User: The target is single-stranded DNA-binding protein: MMADLNRVTLLGRLGADPEIRSTQGGEKVATFRIATSEQWKDRDSGEKKERTEWHTVVAWGNLALIAEKWLAKGRRVYVEGPQRTRKWQDQAGHDRYSTEVVLSGFGSRLDVIDWPEGQGGGASRGQDEAYGGGNIPPGPSGGNFDDEIPF
The starting design is a 94-residue minibinder: GINFHALFFYEALKGMTEEDAEETLRIADEYQREHPENADAVEEFKRIIRRWQNGESPRRVAMQLYRLFQRNPQLQELYFRVAPLFFEIIDRNQ

Computed backbone of the complex, before any changes:
């Protein structure tokens, strides 16, 4: 019998800077939310419609450390990892459930998509600045072909 | 896009000292003795660290490390043994 598959892929933008915490064992945990949006035209009314879904992402270990340094509100990212739902109790004793995409180890991905050269002559800066609150830090550069590698 | 596993290696390598590299190699040697079935992949890991020692840029070495671990999932325990040192390097340089 083949193993089950639990894999979520998301491409969207951070709604706020990541929240960084440390466990009692000293491991870093980064929590952030990604907005994914779609638009369509309502057939019945002719109105443009938009639906935005919010996804909670929890990054552990090395990904959390790098997320702290490189992620910020408005950054466009691709994530890939398993979905987990955890149960907890609020102060009133009621069960609560939080569904999260969990990133840990090399079975998970977290990629930044929108690099500063993606500002491409400046035409898109106004919209990105309105949503992202300043420019995304540039990736490593050296003025040659390596300036375009995903790292 | 830019992969964050590769960025983790890059940030560590930027702050790495010769003493850190020697400790990394020592960790790899210990792992290899315990896991001789992985010797070929561990030898490649050690060669990549030595490229850094010989002056290869942190960015190029980081990509080589990323590709090695991506292609060799059996080395996940080696990664876990090395990662605390790399975290320490990054933390002390922030």
């Amino acid at each position: 019998m083949m193993a089950d598959l639990n894999r979520v892929t998301l491409l969207g933008r951070l709604g706020a800077d990541p929240e960084i915490r440390s466990t009692q064992g000293g491991e870093k945990v980064a929590t952030f939310r990604i907005a994914t949006s779609e638009q369509w035209k309502d057939r019945d009314s002719g109105e443009k419609k938009e639906r935005t879904e919010w996804h909670t992402v929890v990054a552990w270990g090395n990904l959390a450390l790098i997320a702290e340094k490189w992620l910020a509100k408005g950054r466009r990212v691709y994530v890939e990892g398993p979905q987990r739902t955890r149960k907890w109790q609020d102060q009133a004793g009621h069960d609560r459930y939080s569904t999260e995409v969990v990133l840990s180890g090399f079975g998970s991905r977290l990629d930044v998509i929108d690099w500063p050269e993606g500002q491409g002559g400046g035409a898109s800066r106004g919209q990105d600045e309105a949503y992202g609150g300043g420019n995304i830090p540039p990736g490593p550069s050296g003025g040659n072909f390596d300036d375009e590698i995903p790292f | 896009g830019i992969n964050f596993h590769a960025l983790f290696f890059y940030e560590a390598l930027k702050g790495m000292t010769e003493e850190d590299a020697e400790e990394t190699l020592r960790i790899a040697d210990e792992y290899q003795r315990e896991h001789p079935e992985n010797a070929d992949a561990v030898e490649e890991f050690k060669r990549i660290i030595r490229r850094w020692q010989n002056g290869e840029s942190p960015r190029r070495v980081a990509m080589q490390l990323y590709r090695l671990f991506q292609r060799n999932p059996q080395l996940q325990e080696l990664y876990f043994r090395v990662a605390p040192l790399f975290f320490e390097i990054i933390d002390r340089n922030q």
Where do they meet?

Reply: The structures and the effects of edits are all computed, with none measured by experiment. Binder Ile2 and Phe4 form backbone hydrogen bonds with target strand residues Val112 and Leu110, and the Phe4 ring lies among the target's Ile66, Trp70 and Leu71. Several binder aromatics surround target Phe106, while binder helix 5 rests against target Asn62 and Leu65.

User: What does editing binder Ile2 to Lys do?

Reply: Ile2, in the opening loop, bonds to the target's Val112 backbone and lies against its Trp115, Pro150 and Phe151. The edit is predicted to be harmful, so the starting design remains the baseline. This candidate cannot be placed reliably on the target, but a charged side chain plausibly suits those nonpolar neighbors poorly.

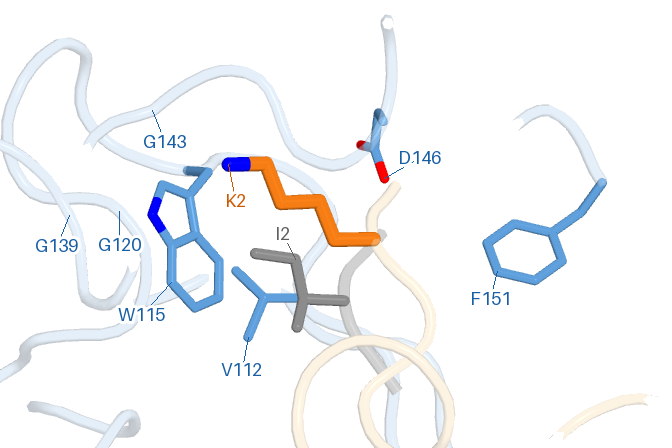
Binder Ile2 to Lys, with the old side chain gray, the new one orange and target residues, including Val112, Trp115 and Phe151, blue. Each close-up shows one of several predicted models, with close polar atoms joined by dashes; a bond that most other predictions lack is treated as absent in the text.

User: And binder Phe80 to Asp?

Reply: Phe80, in helix 5, has no consistent contact with the target. This edit is predicted to be helpful and enters the baseline. Asp80 also lacks a steady partner, but binder Asp91 gains a salt bridge to target Lys69. The benefit may be indirect, through how helix 5 settles.

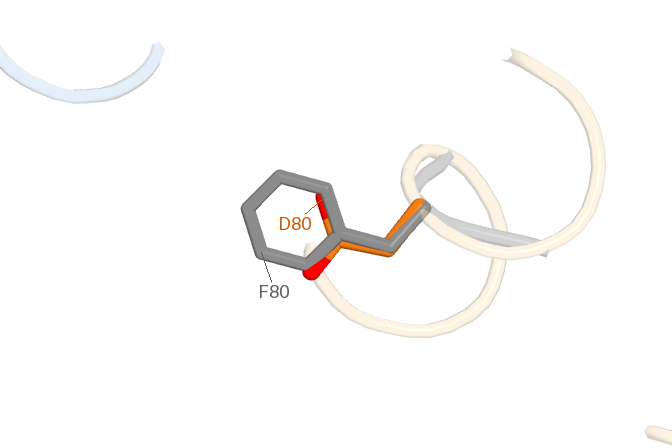
Binder Phe80 to Asp, with the old binder overlaid on the new pose and no target residue near enough to draw.

User: What about binder Tyr79 to Gly?

Reply: From helix 5, Tyr79 touches target Asn62 and Phe106 and hydrogen-bonds to the former. Removing its side chain is predicted to be harmless, without benefit, so the baseline keeps Tyr79. Gly79 only grazes target Phe106, and the binder shifts. Gains, including a hydrogen bond from binder His5 to the target's Ser108 backbone, may offset losses such as binder Tyr66 leaving target Phe106.

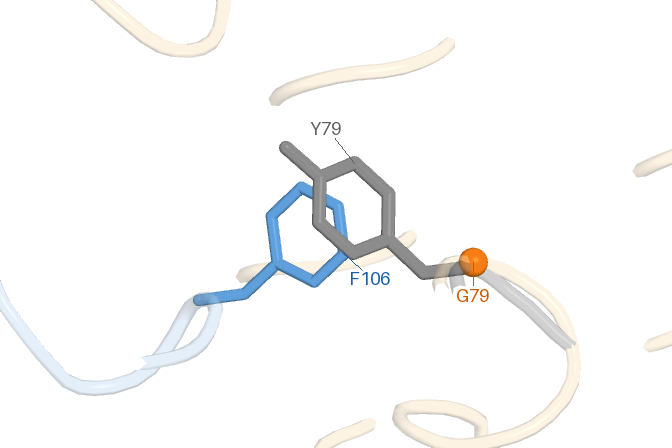
Binder Tyr79 to Gly beside target Phe106, with the old binder overlaid on the new pose.

User: How does binder Arg59 to Ser fare?

Reply: Arg59, in helix 4, rests on target Pro150 and hydrogen-bonds to its backbone. The prediction is neutral, and the baseline stands. Ser59 bonds to target Asp147 and touches Ile149 and Pro150, apparently an even trade.

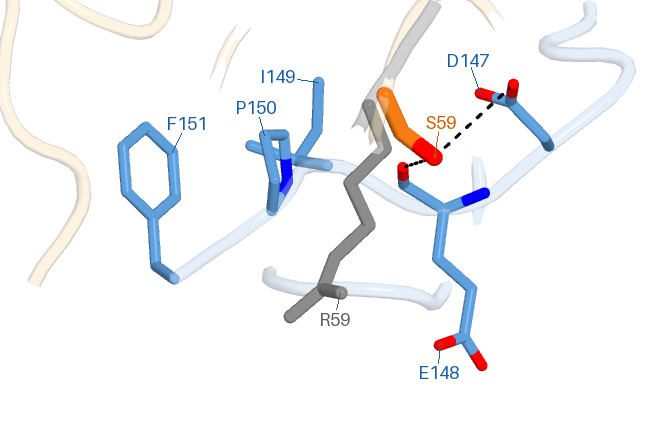
Binder Arg59 to Ser, with target residues Asp147 through Phe151.

User: What happens with binder Gly1 to Ser?

Reply: Gly1, at the chain's tip, just brushes target Val112, Ile113 and Phe151. Serine is predicted to be helpful and joins Asp80 in the baseline. It settles against target Ile113, and its small side chain may steady the loop beside the target strand.

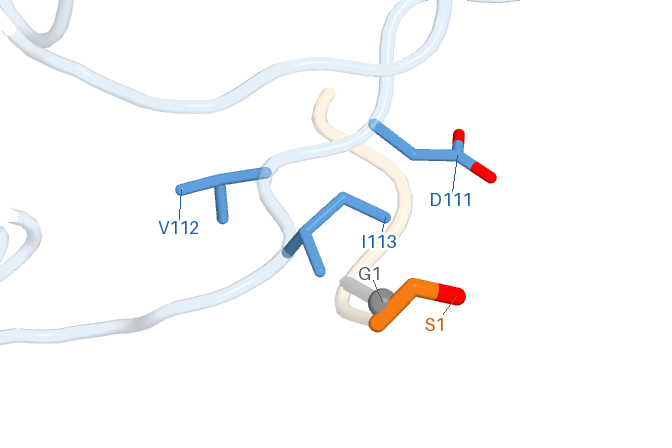
Binder Gly1 to Ser, with target Asp111, Val112 and Ile113.

User: And binder His5 to Ile?

Reply: His5, in helix 1, lies against target Leu63 and Phe106. The swap is predicted to be harmless but no improvement, so it is not kept. Ile5 touches the same pair, suggesting that either side chain can cover this nonpolar patch.

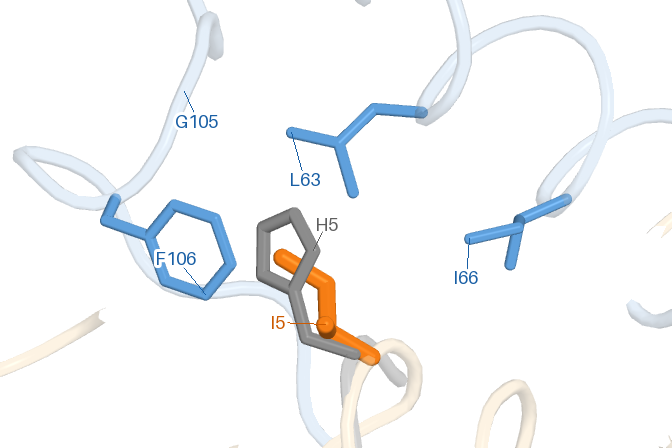
Binder His5 to Ile, overlaid in the new pose, with target Leu63, Ile66, Gly105 and Phe106.

User: What does binder Ala62 to Phe do?

Reply: Ala62, in helix 4, scarcely reaches target Phe151. The edit is predicted to be neutral, leaving the baseline alone. The new ring meets target Ile149 and Pro150, but that terminal loop may be too mobile to reward extra packing.

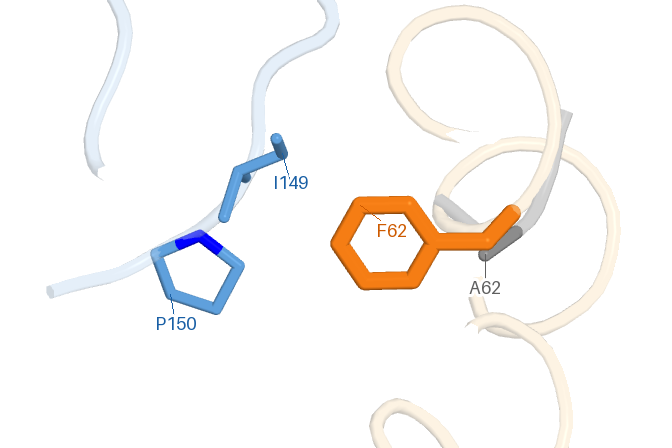
Binder Ala62 to Phe, overlaid in the new pose, with target Ile149 and Pro150.

User: How about binder Asn3 to Leu?

Reply: Asn3, in the opening loop, hydrogen-bonds to target Asp111. Leucine is predicted to be very harmful, and Asn3 stays. The candidate has no trustworthy pose, so its contacts are unknown. A likely cause is that leucine's side chain, though similar in size, cannot donate a hydrogen bond.

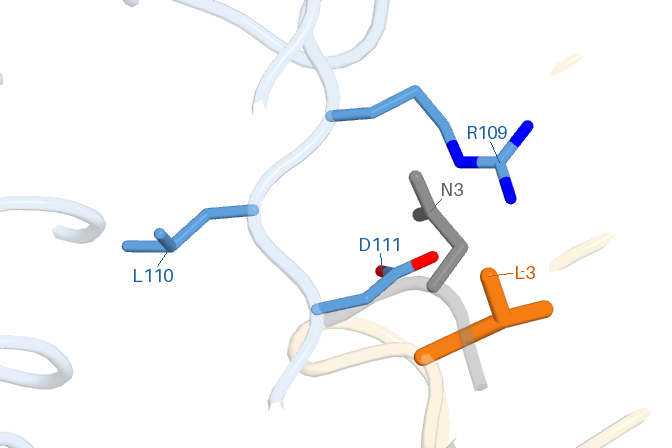
Binder Asn3 to Leu, with target Arg109, Leu110 and Asp111.

User: And binder Lys14 to Thr?

Reply: Lys14 sits in helix 1 without a lasting target contact. The edit is predicted to be harmful and is dropped. Thr14 has no regular partner either, so the contacts do not explain this result.

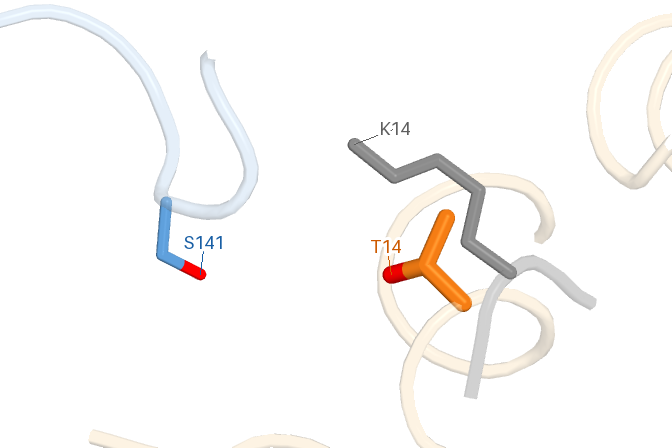
Binder Lys14 to Thr, with target Ser141.

User: What about binder Tyr79 to Phe?

Reply: In the current baseline, Tyr79 lies against target Asn62 and Phe106, without its earlier hydrogen bond. Removing the hydroxyl is predicted to be very helpful, and this candidate becomes the baseline. Phe79 keeps both contacts, binder Asp80 gains a hydrogen bond to target Asn62, and binder Phe4 reaches target Ala67. The plain ring may fit more snugly and leave room for Asp80 to bond.

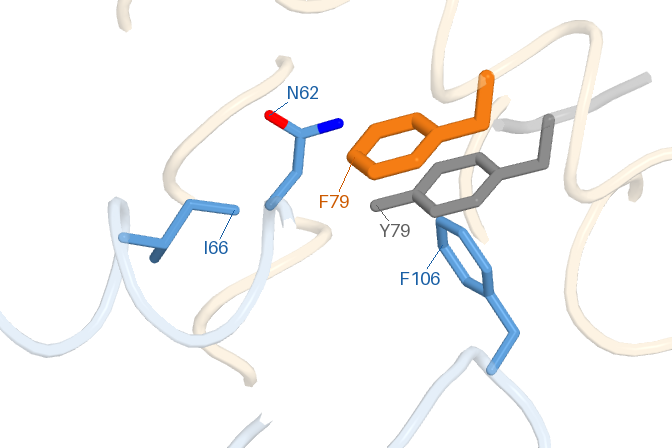
Binder Tyr79 to Phe, with target Asn62, Ile66 and Phe106.

User: How does binder Asp80 to Tyr fare?

Reply: Asp80 now hydrogen-bonds to target Asn62. Replacing it with tyrosine is predicted to be very harmful, so the baseline holds. Tyr80 touches that asparagine without bonding, while binder Phe4 loses target Ala67 and binder Phe87 loses target Lys69. The bulky ring probably disturbs the wider fit as well as costing the bond.

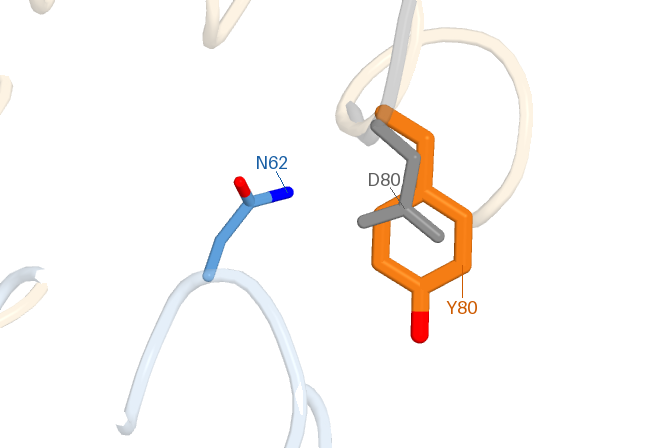
Binder Asp80 to Tyr, with target Asn62.

User: And binder Asp80 to Leu?

Reply: Starting from the same bond to target Asn62, this edit is also predicted to be strongly harmful, and Asp80 stays. Leu80 hardly meets that residue. The Phe4 and Phe87 contacts lost with tyrosine go again, and binder Ala83 also parts from target Asn62. With Phe, Tyr and Leu all trailing Asp, the position seems to favor a short polar side chain.

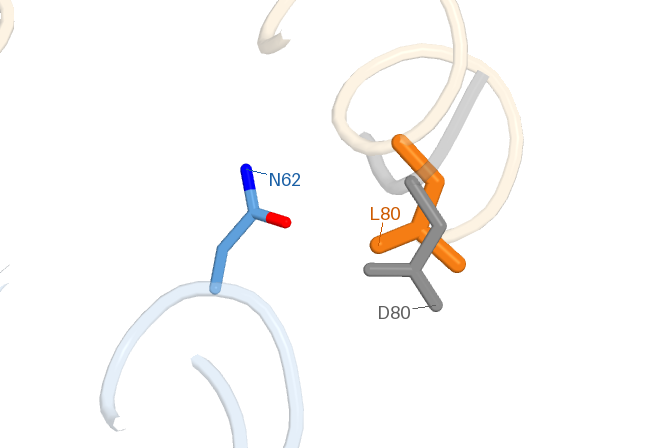
Binder Asp80 to Leu, with target Asn62.

User: What does binder Arg59 to Ser do on this baseline?

Reply: Here Arg59 lies against target Asp146 and Ile149. Serine is again predicted to be harmless, with no gain to carry forward. It touches target Glu148 and Ile149, suggesting that this loop adapts to different side chains.

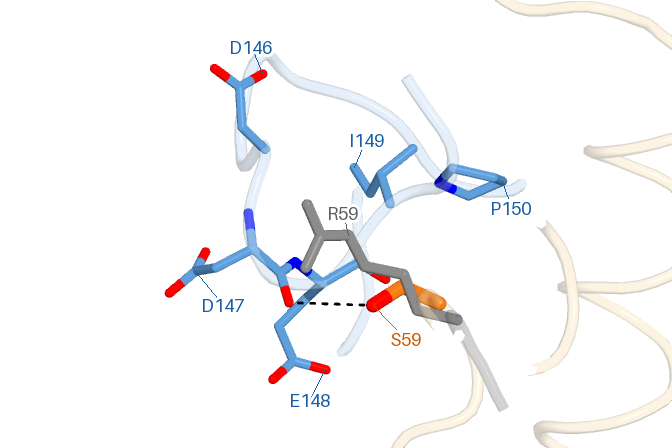
Binder Arg59 to Ser, with target residues Asp146 through Pro150.

User: How about binder Asn3 to Val?

Reply: Asn3 still hydrogen-bonds to target Asp111. The predicted effect is harmful, and the baseline is unchanged. Val3 rests against that aspartate but offers its charge no polar partner, which probably accounts for the cost.

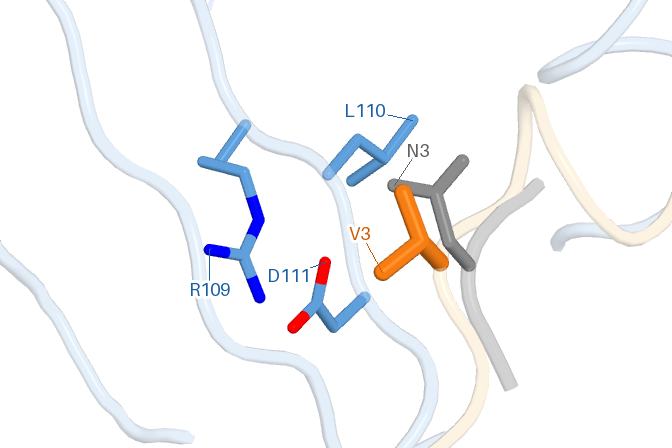
Binder Asn3 to Val, with target Arg109, Leu110 and Asp111.

User: And binder Phe79 to Gln?

Reply: Phe79 contacts target Asn62 and Phe106. Glutamine is predicted to be very harmful, so Phe79 remains. Gln79 keeps only the Phe106 contact, and binder Asp80 loses its bond to target Asn62. Binder Leu7 and Phe8 also leave target Trp115 and Trp70, respectively. Gains, including bonds from binder His5 to the target backbone, do not compensate. Phenylalanine seems to support a fit that Tyr, Gly and Gln do not.

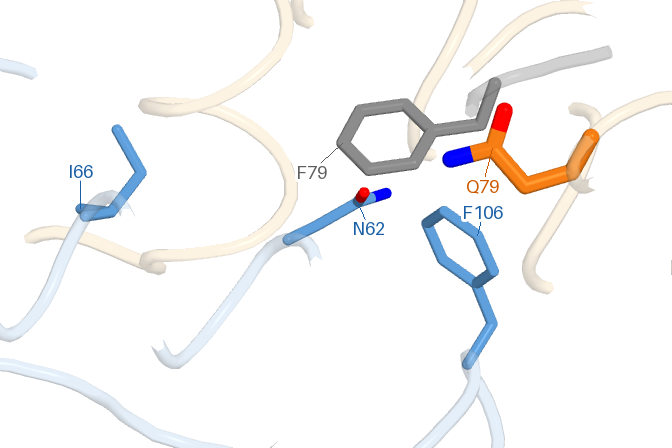
Binder Phe79 to Gln, with target Asn62, Ile66 and Phe106.

User: What happens with binder Phe69 to Val?

Reply: Phe69, in helix 4, is one of the rings around target Phe106. Shrinking it is predicted to be harmful, and the edit is left out. Val69 still touches Phe106, but the binder shifts, and its Phe9 and Tyr66 lose that target ring as its Gln76 moves in. The larger side chain likely holds the aromatic cluster together.

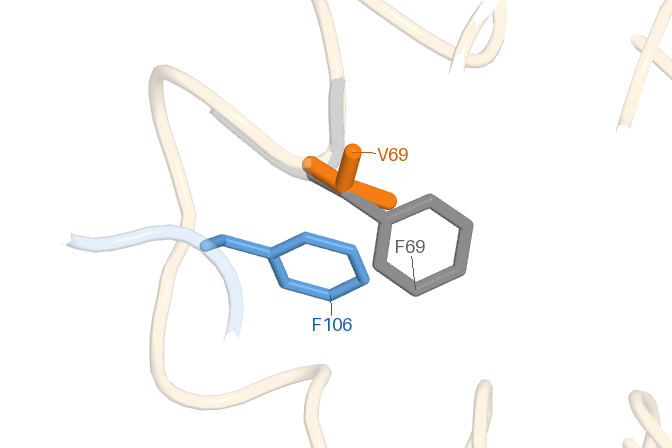
Binder Phe69 to Val, overlaid in the new pose, with target Phe106.

User: What about binder Asn3 to Phe?

Reply: The baseline's Asn3 donates a hydrogen bond to target Asp111. This edit is predicted to be severely harmful and is not adopted. Phe3 lies against the aspartate without bonding, so nonpolar bulk again appears a poor substitute for the amide.

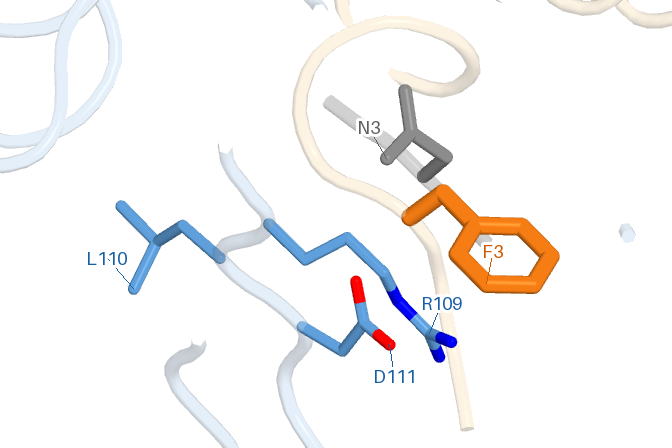
Binder Asn3 to Phe, with target Arg109, Leu110 and Asp111.

User: And binder Arg59 to Lys?

Reply: Arg59 touches target Asp146 and Ile149. Lysine is predicted to be neutral, so arginine stays. Lys59 contacts target Ile149 and forms a salt bridge with target Glu148, but a charge pair on a presumably mobile, solvated loop may be worth little.

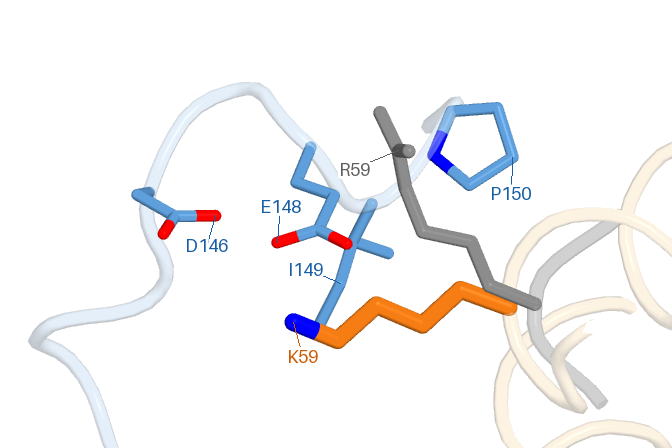
Binder Arg59 to Lys, with target Asp146, Glu148, Ile149 and Pro150.

User: Which candidate is best overall?

Reply: The one combining Gly1 to Ser, Tyr79 to Phe and Phe80 to Asp is predicted to be far better than the start, and its interface is modelled with confidence.
Its sequence is: SINFHALFFYEALKGMTEEDAEETLRIADEYQREHPENADAVEEFKRIIRRWQNGESPRRVAMQLYRLFQRNPQLQELFDRVAPLFFEIIDRNQ

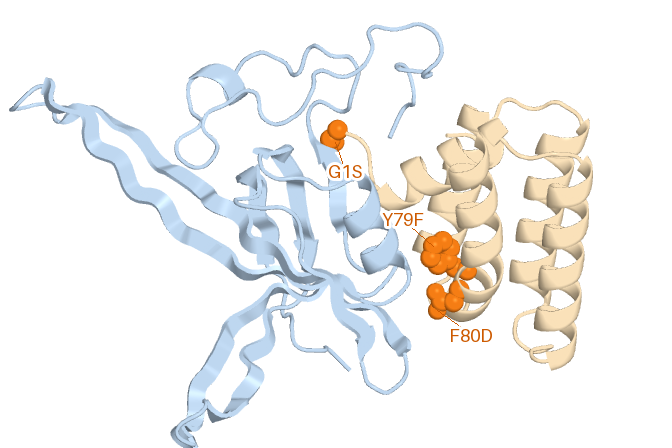
The whole final complex, with the target pale blue, the binder pale orange and side chains that differ from the start as orange spheres.

User: What does this target want from a binder?

Reply: Along the target strand, the predictions favor Ser over Gly at binder position 1, nonpolar Ile at 2, and Asn at 3 to hydrogen-bond with target Asp111. Binder Phe4 fills the adjoining hydrophobic patch, though no edit tests it. Around target Phe106, they favor phenylalanine at binder positions 69 and 79, with a short hydrogen-bond acceptor, Asp, at 80 facing target Asn62.

They disfavor Lys at binder position 2, nonpolar side chains at 3, Val at 69, Gln at 79, large hydrophobic residues at 80 and, for unclear reasons, Thr at 14. Binder positions 5, 59 and 62 tolerate the edits tried, and new contacts with the target's terminal loop bring no predicted gain.